Student: The target is the anti-adapter protein IraM from Enterobacteriaceae: MTWKIIDSLASPDTGTYFSIAQTSKNLKLILWCKGDYFLRQGNAFLTGELGLFVDGKLRNISVIHASPYNAKLWQNLLKKTDCPGNTRDFVTPCPKDKKCRFALCPFGLKPYQPKSSEPPCTPTALRFSPPQP

The starting binder is an antibody Fv: VH: QVQLVQSGAEVKKPGASVKVSCKASGYTFTNHSIHWVRQAPGQGLEWMGYILSASGYTKYAQNFQDRVTMTRDTSISTAYMELSRLRSDDTAVYYCARLQGFPLIDPLFAYWGQGTTVTVSS VL: DIVMSQSPSSLSASVGDRVTITCKSSQSLVSSFSGSNYLAWYQQKPGKSPKLLIYWASYLESGVPDRFSGSGSGTDFTLTISSLQPEDFATYYCQQYYSGYTFGQGTKLEIK

Co-folded model of the target and the binder:
């Protein structure tokens, strides 16, 4: 099934992101993802049980959570993710630079920076027990 | 078109084993897992487990953990389910099935094999 | 494993009737992050493989008539057929996909 990305929000504090994905006409999901591939507006992907395929290739995208779109949830995520790129406020130098967990900036504002393998502290609002298949 | 084609019906005695095959076509076999679901006559659906076609990783339902083995052969796009130490209450139709896509995104059994009747008679 | 229990095990109804089938899970199927429920409903006609009706507890699959609806949250879920048709004679299953996959034991719907 083909899904299209409508919008995305980067979370620099966690190095994770949220995307609105839509299939056909009738279903939108909020995806919570991590990995080296940032899904952004205009991307399309196919699903397989191993993960997400963009341009025919399996991409390094871990899906942490997925659920039907909820506008209140999306607005809360916008407020809490606090990446300037989410609101197109492309200030240089990036005010999140020192605390950003992304090795590759989702918005192309910084060169690649290898990151520690230690997990970051997750904000309380982003902590939960995700469903497992 | 996605197709799952299963091996033919089997008649077994108690204590024997059965191995059901499921040949997949119409998609890249290694991009998905194959799930196994059985249905005893007049009874409900019972999920048995799955195998990831690429890695061979398996997860079994607890009720089958000690008797079921799932394997696959990626060169012929075929998955196998073997159930050992058969009992009369293992008489059922055995289905292979595939999810539509990724478990968290499109988590639906959209594609089913035709079923394989296994009869365990005393 | 999460246990799914359906009620009733069977029922008889006439064409045009409103039919309600319930499903209970041994654990909550709700995401604390989104409030969404990981519950699906399937229809199975004799001699055929199951067909998806509803997912995410209340979302209707494409091509499914709008007389079918799903409701509920947490541990208690309901499938409703608002005006029963002759082709709705079947067995109905709920299925959780929160942790693994388990089906309810089924509800056989017989049309008088």
């Amino acid at each position: 099934m083909t899904w299209k990305i409508i919008d995305s929000l980067a979370s620099p504090d966690t190095g994770t992101y949220f995307s609105i994905a839509q299939t056909s006409k009738n279903l939108k999901l909020i995806l919570w993802c991590k990995g080296d591939y940032f899904l952004r507006q205009g991307n399309a992907f196919l699903t397989g049980e191993l993960g997400l395929f963009v341009d025919g290739k399996l991409r390094n995208i871990s899906v942490i959570h997925a659920s039907p779109y909820n506008a209140k949830l999306w607005q809360n995520l916008l407020k809490k993710t606090d990446c300037p790129g989410n609101t197109r406020d492309f200030v240089t130098p990036c005010p999140k630079d020192k605390k950003c967990r992304f090795a590759l900036c989702p918005f192309g504002l910084k060169p690649y920076q290898p990151k520690s393998s230690e997990p970051p502290c997750t904000p309380t609002a982003l902590r939960f027990s995700p469903p497992q298949p | 078109q996605v197709q799952l084609v299963q091996s033919g019906a089997e008649v077994k005695k108690p204590g024997a084993s059965v191995k059901v095959s499921c040949k997949a076509s119409g998609y890249t076999f290694t991009n998905h897992s194959i799930h196994w679901v059985r249905q005893a006559p007049g009874q409900g659906l019972e999920w048995m487990g799955y195998i990831l076609s690429a890695s061979g990783y398996t997860k079994y339902a607890q009720n089958f953990q000690d008797r079921v083995t799932m394997t696959r052969d990626t060169s012929i796009s075929t998955a196998y389910m073997e159930l050992s130490r058969l009992r009369s209450d293992d008489t059922a139709v055995y289905y292979c099935a595939r999810l539509q896509g990724f478990p968290l995104i499109d988590p639906l059994f959209a594609y089913w094999g035709q079923g394989t009747t296994v009869t365990v008679s005393s | 494993d999460i246990v799914m229990s359906q009620s009733p095990s069977s029922l008889s109804a006439s064409v045009g009737d409103r039919v309600t089938i319930t499903c209970k899970s041994s654990q909550s199927l709700v995401s604390s992050f989104s409030g969404s429920n990981y519950l699906a409903w399937y229809q199975q006609k004799p001699g055929k493989s199951p067909k998806l009706l509803i997912y995410w507890a209340s979302y209707l699959e494409s091509g499914v008539p709008d007389r079918f609806s799903g409701s509920g949250s947490g541990t208690d879920f309901t499938l409703t057929i608002s005006s029963l048709q002759p082709e709705d004679f079947a067995t109905y299953y709920c299925q959780q996909y929160y942790s693994g996959y388990t089906f309810g034991q089924g509800t056989k719907l017989e049309i008088k």

Where do they meet?

Tutor: All structures and outcomes here are computed, with no experimental confirmation. H: and L: mark the antibody's heavy and light chains, target residues have no prefix, and numbering is sequential along each chain.

CDR-H3 lies across strands bearing W3, L29, L31, T47, L52 and V63, while CDR-H1 meets the loop at E49 and L50. The light chain covers H65 to P68, the helical L73 and L77, and the tail from F128 to P133.

Student: Does the first step, H:H32K + L:S31Y + L:Y98L, make binding less effective?

Tutor: Yes, far less, by prediction. Originally H:H32 rests against G48, L:S31 hydrogen-bonds to H65, and L:Y98 lies against P131. The variant cannot be placed reliably, so its contacts are unknown and no single mutation can be blamed.

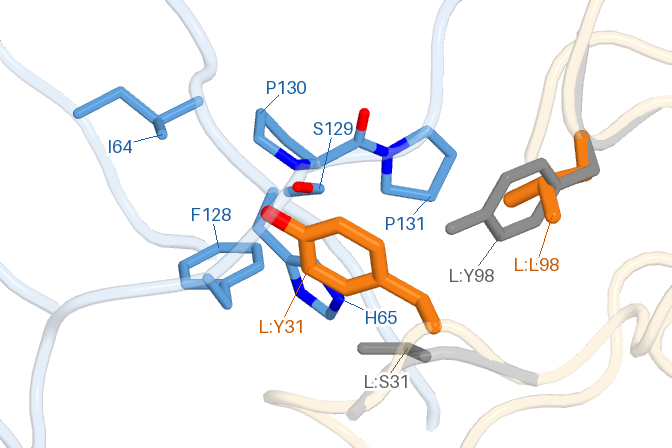
L:S31Y + L:Y98L is overlaid on the earlier pose near H65 and P131, with old side chains gray, new ones orange and target residues blue. These views use one predicted model apiece and draw its polar contacts as dashes; the text goes by what most predictions agree on, which may be fewer bonds.

Student: Does H:S33G push affinity up or down?

Tutor: Predicted affinity goes sharply up, making this the incumbent, the best design so far. Glycine gives up this CDR-H1 serine's side-chain hydrogen bond to E49 but keeps the backbone one, and H:A54 now reaches L50. Removing the side chain may let the target loop settle closer.

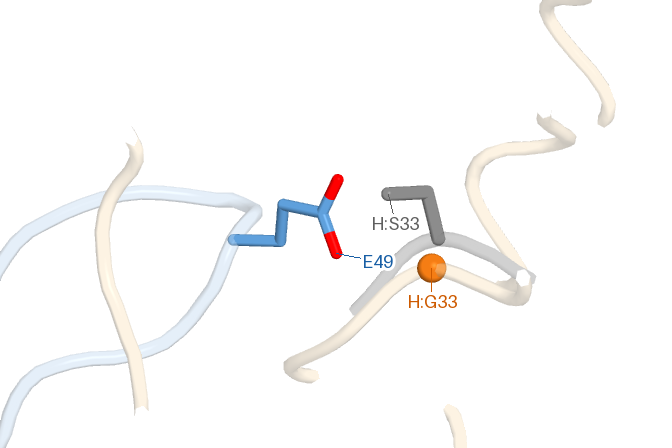
H:S33G is shown beside E49.

Student: Is the H:Y57K version a better binder than the incumbent?

Tutor: No, they are predicted to be on par, so tyrosine stays. Neither residue at this CDR-H2 position has a lasting contact with the target. H:L104 picks up P133, without evident benefit.

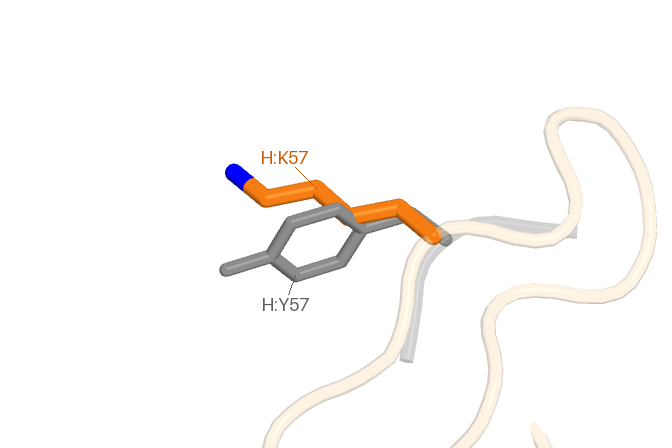
H:Y57K is shown with no target residue near enough to draw.

Student: Is complex formation favoured or disfavoured by H:F102R?

Tutor: Disfavoured, in the model. The CDR-H3 phenylalanine lies against T47, G51, L52 and V63. Of those, arginine keeps only T47, while hydrogen-bonding to the backbone of G48 and E49. Its neighbours also lose contacts with E49, P131 and L29. The new bonds apparently cannot repay the lost packing.

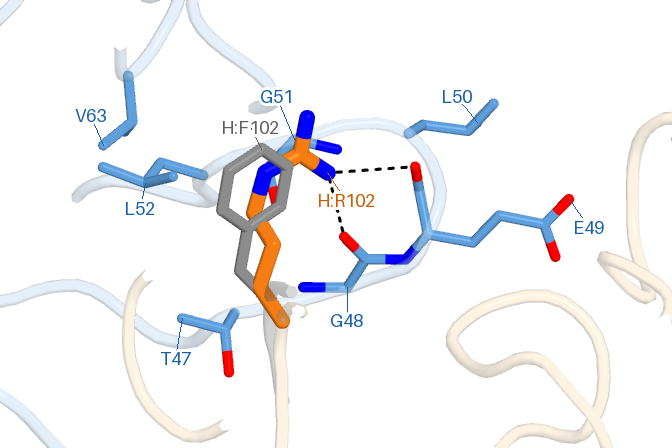
H:F102R is shown among T47, G48, E49, L52 and V63.

Student: Does H:F102Q make the binder less effective?

Tutor: No, it is predicted to be more effective, and it is carried forward. Glutamine keeps the ring's contacts with T47, L52 and V63, and H:L104 gains I64. A flexible, neutral side chain may suit this partly polar patch, though the contacts do not fully explain the gain.

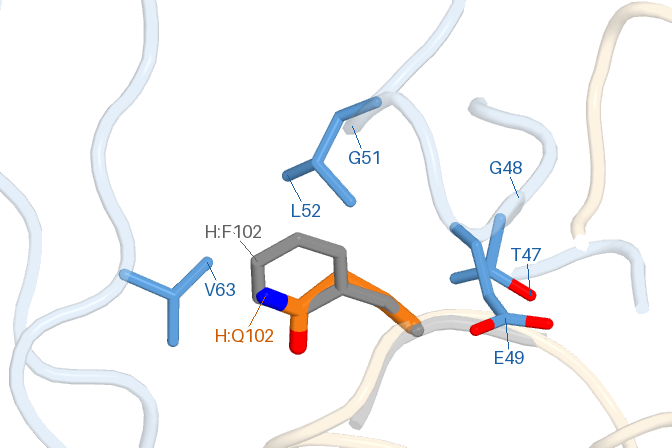
H:F102Q is shown with T47, L52 and V63.

Student: Which way does H:D106N + H:L108G + H:A110V move affinity?

Tutor: Up, by prediction, and all three CDR-H3 mutations join the incumbent. Asparagine keeps aspartate's hydrogen bonds to W3 and T47 without the charge, while H:108 and H:110 have no stable target contact before or after. The backbone of H:Q102 now bonds to T47 and G48, H:L104 trades I64 for H65, and H:I105 and L:Y55 let go of F45 and L27 respectively. The loop seems to resettle, but the credit cannot be divided.

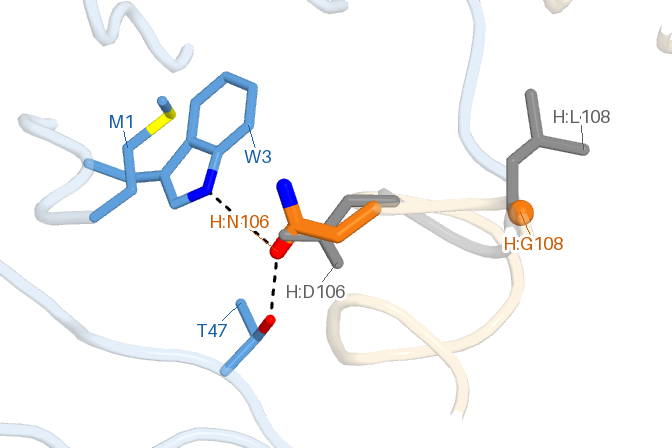
H:D106N + H:L108G is shown with M1, W3 and T47.

Student: Does H:G33L + L:S32M + L:G100I give a better binder than the incumbent?

Tutor: No, a far poorer one is predicted. H:L33 keeps the backbone bond to E49 and adds its side chain there, but H:L52 and H:P103 lose E49, and H:A54 loses L50. L:I100 lacks glycine's backbone bond to Q132, and L:M32 loses a faint contact with F128. Crowding at either former glycine is a plausible cause.

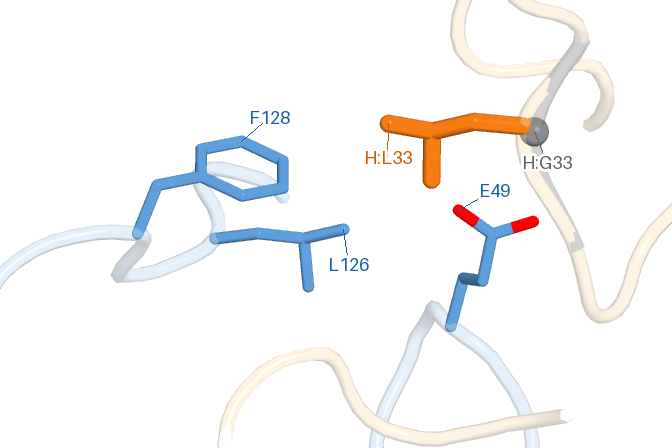
H:G33L is shown with E49, L126 and F128.

Student: Does L:Y98S favour or disfavour the complex?

Tutor: It strongly disfavours the modelled complex. This CDR-L3 tyrosine lies against P130 and P131 and hydrogen-bonds to the backbone of S129, while its own backbone pairs with Q132. Serine holds none of these, and H:P103 and H:L104 lose P133. Aromatic rings stack well on proline, so this one probably holds the target's tail in place for both chains.

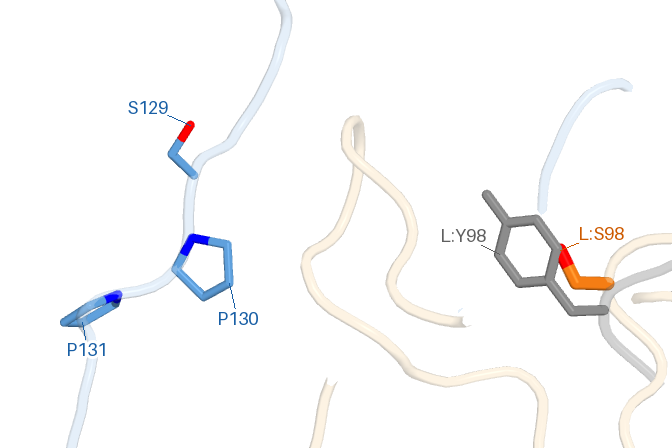
L:Y98S is shown beside S129, P130 and P131.

Student: Does H:N106S + L:F33H + L:Y38T render binding less effective?

Tutor: Yes, the predicted loss is large. In the incumbent, H:N106 bonds to W3 and T47, L:Y38 bonds to H65 and the backbone of A66, and L:F33 nestles among F18, W32, H65, L73, L77 and F128. Shorter or more polar replacements might weaken all of these, but the variant has no trustworthy placement to check.

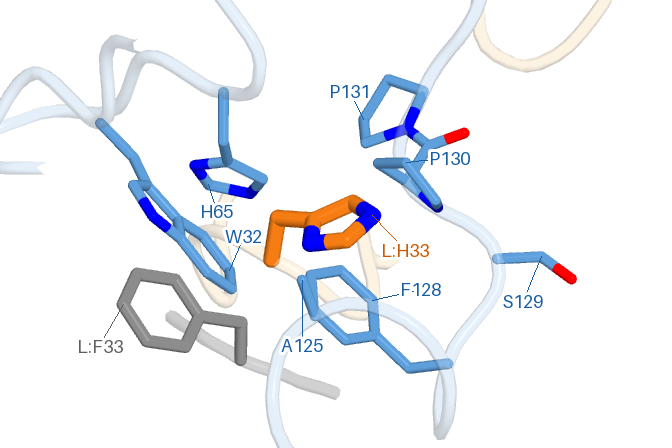
L:F33H is overlaid on the earlier pose near W32, H65 and F128.

Student: Does affinity rise or fall with H:I105V + L:F33L + L:Y97N?

Tutor: Computed affinity falls steeply. The shorter H:V105 keeps W3, T47 and V63 but no longer reaches L29, L31 or L52. L:L33 loses the ring's contacts with F18, W32 and L77, while L:N97 loses only a glancing touch on P133. Underfilling both hydrophobic patches is a likely reason, although neither change is isolated.

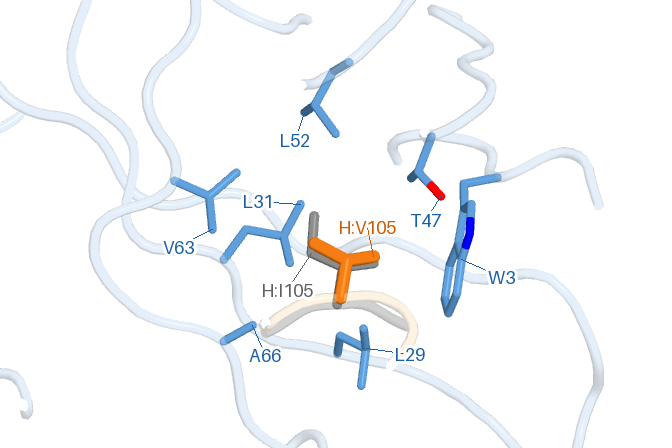
H:I105V is shown among W3, L29, L31, L52 and V63.

Student: Is the H:Q102N + H:L104I + H:N106D version the better binder?

Tutor: No, it is predicted to be poorer. H:N102, a methylene shorter than glutamine, loses L52 and V63. H:I104 keeps leucine's partners and adds A66, and H:D106 still bonds to W3 and T47 while adding M1. Lost reach or restored charge may outweigh those additions.

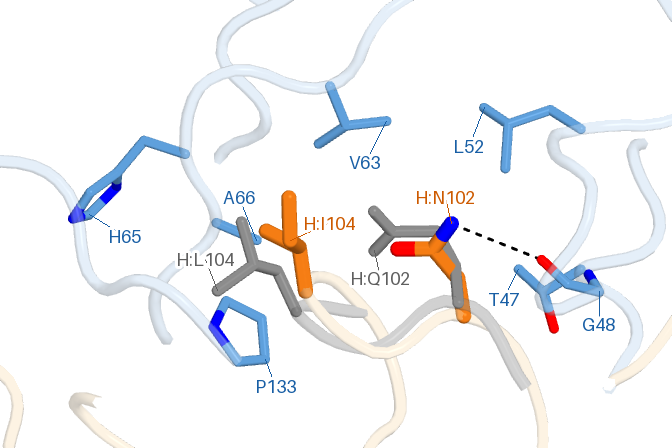
H:Q102N + H:L104I is shown with T47, L52, V63, H65 and A66.

Student: Is complex formation helped or hindered by H:A54R?

Tutor: Neither, in the prediction, so alanine stays. Both residues touch L50 from CDR-H2, and arginine's extra length and charge find no new partner.

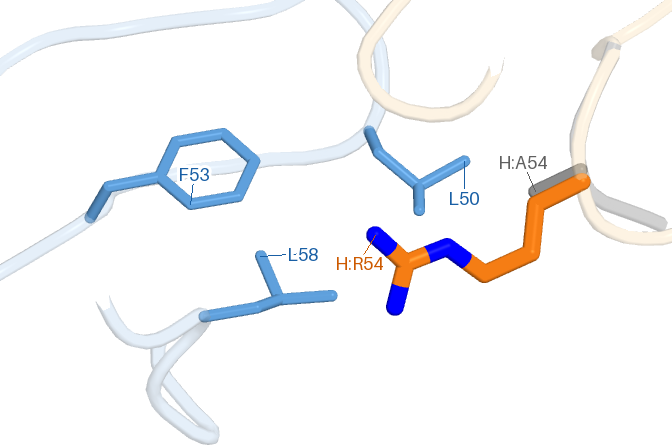
H:A54R is shown near L50, F53 and L58.

Student: Does H:N106S + L:S32D + L:S34F make the binder less effective?

Tutor: Yes, much weaker binding is expected. H:S106 only grazes W3 and T47, where asparagine forms hydrogen bonds, and L:D32 loses serine's slight contact with F128. L:F34 trades a hydrogen bond to S67 for packing that includes F18, L73 and F128, while L:F33 loses F18 and W32. The adjacent CDR-L1 rings may be competing for one patch.

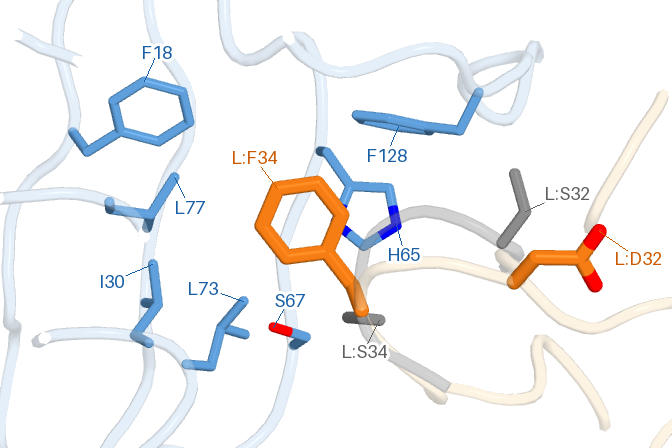
L:S32D + L:S34F is shown with F18, H65, S67, L73 and F128.

Student: Does H:L52S + H:Q102F + H:N106D push affinity up or down?

Tutor: Far down, in the model. In CDR-H2, H:S52 loses leucine's contact with E49 and merely brushes L50. H:F102 still meets T47 and V63 but lacks L52 and the backbone bonds to T47 and G48, whereas H:D106 keeps its hydrogen bonds. H:N31 also loses its backbone bond to L50. This suggests a looser hold around E49, which a new salt bridge from L:E61 to K25 does not offset.

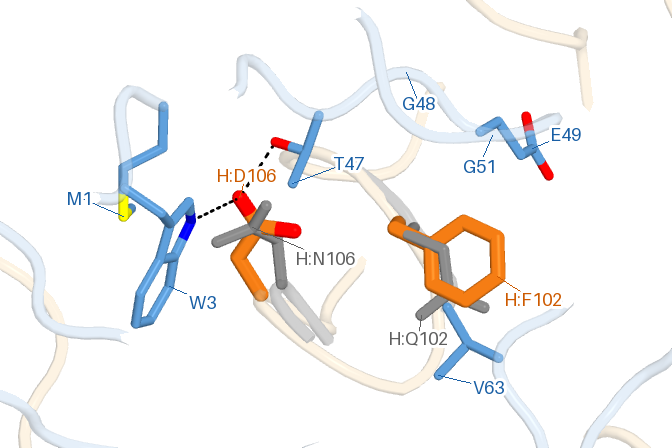
H:Q102F + H:N106D is shown with W3, T47, G48 and V63.

Student: Does H:L52R + H:Q102N + H:N106T bind better than the incumbent?

Tutor: No, predicted binding is poorer. H:R52 leaves E49 and forms no steady salt bridge despite its opposite charge. H:N102 again falls short of L52 and V63, and H:T106 keeps the hydrogen bond to T47 but not the one to W3. Any of these losses could contribute.

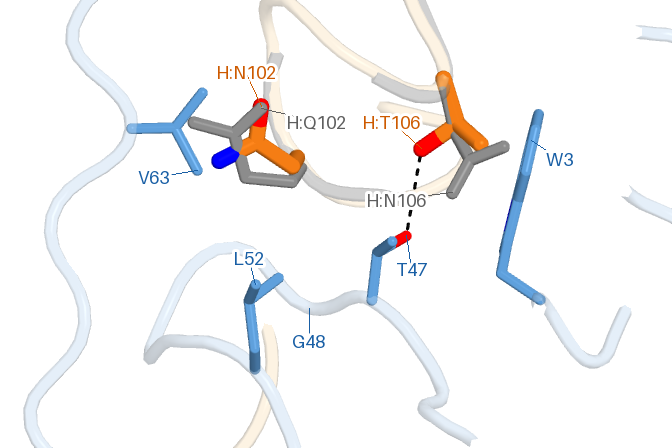
H:Q102N + H:N106T is shown with W3, T47, L52 and V63.

Student: Is the complex favoured or disfavoured by H:G101R?

Tutor: Heavily disfavoured, by prediction. This CDR-H3 glycine just skims T47, G48 and E49. The variant yields no dependable arrangement, so I can only infer that arginine lacks room or that the loop needs glycine's backbone freedom.

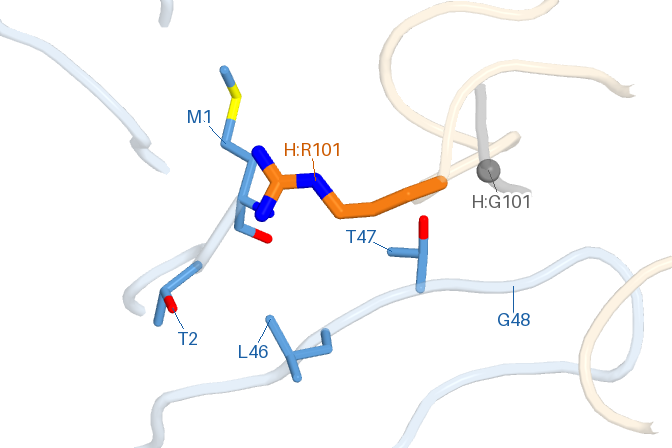
H:G101R is overlaid on the earlier pose near M1, L46, T47 and G48.

Student: Does L:S99T render binding less effective?

Tutor: No, it is predicted to be about equally effective, and serine stays. Either residue makes only marginal contact with Q132 from CDR-L3, so the added methyl group seems to have little to do.

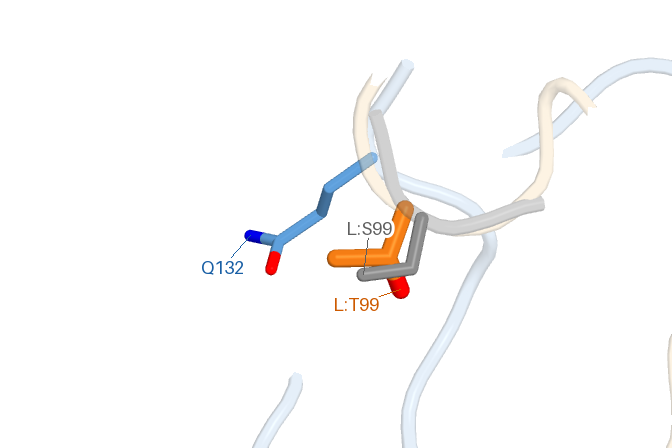
L:S99T is shown beside Q132.

Student: Which design is best overall?

Tutor: The one carrying H:S33G + H:F102Q + H:D106N + H:L108G + H:A110V, which has a confidently modelled interface and is predicted to bind far better than the start: VH: QVQLVQSGAEVKKPGASVKVSCKASGYTFTNHGIHWVRQAPGQGLEWMGYILSASGYTKYAQNFQDRVTMTRDTSISTAYMELSRLRSDDTAVYYCARLQGQPLINPGFVYWGQGTTVTVSS VL: DIVMSQSPSSLSASVGDRVTITCKSSQSLVSSFSGSNYLAWYQQKPGKSPKLLIYWASYLESGVPDRFSGSGSGTDFTLTISSLQPEDFATYYCQQYYSGYTFGQGTKLEIK

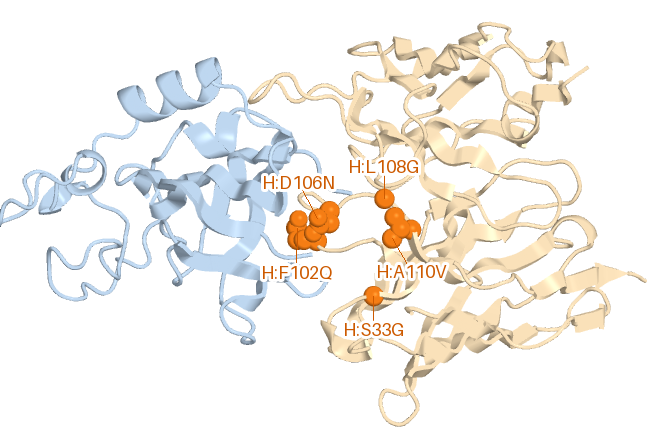
The final complex shows the target in pale blue and the binder in pale orange, with side chains that differ from the start as orange spheres.

Student: What does this target want from a binder?

Tutor: The predictions favour a close fit around T47 to L50, with glycine at H:33 and H:101 and backbone hydrogen bonds from H:N31 and H:Q102. At H:102 they prefer glutamine, neutral and long enough to reach L52 and V63, over phenylalanine or arginine. They also favour tyrosine at L:98 against the proline-rich tail.

With less certainty, because the mutations come in groups, they favour isoleucine at H:105 against L29, L31 and L52, phenylalanine at L:33 among F18, W32 and L77, and a neutral amide at H:106 for W3 and T47. The same caution applies to keeping H:L52 against E49, L:S31, L:S34 and L:Y38 bonded to H65 through S67, and L:G100 paired with Q132.

The swaps at H:54, H:57 and L:99 make little predicted difference. What the predictions advise against is adding bulk at the interface glycines, shrinking the hydrophobic anchors, and trading close packing for a charged side chain's hydrogen bonds.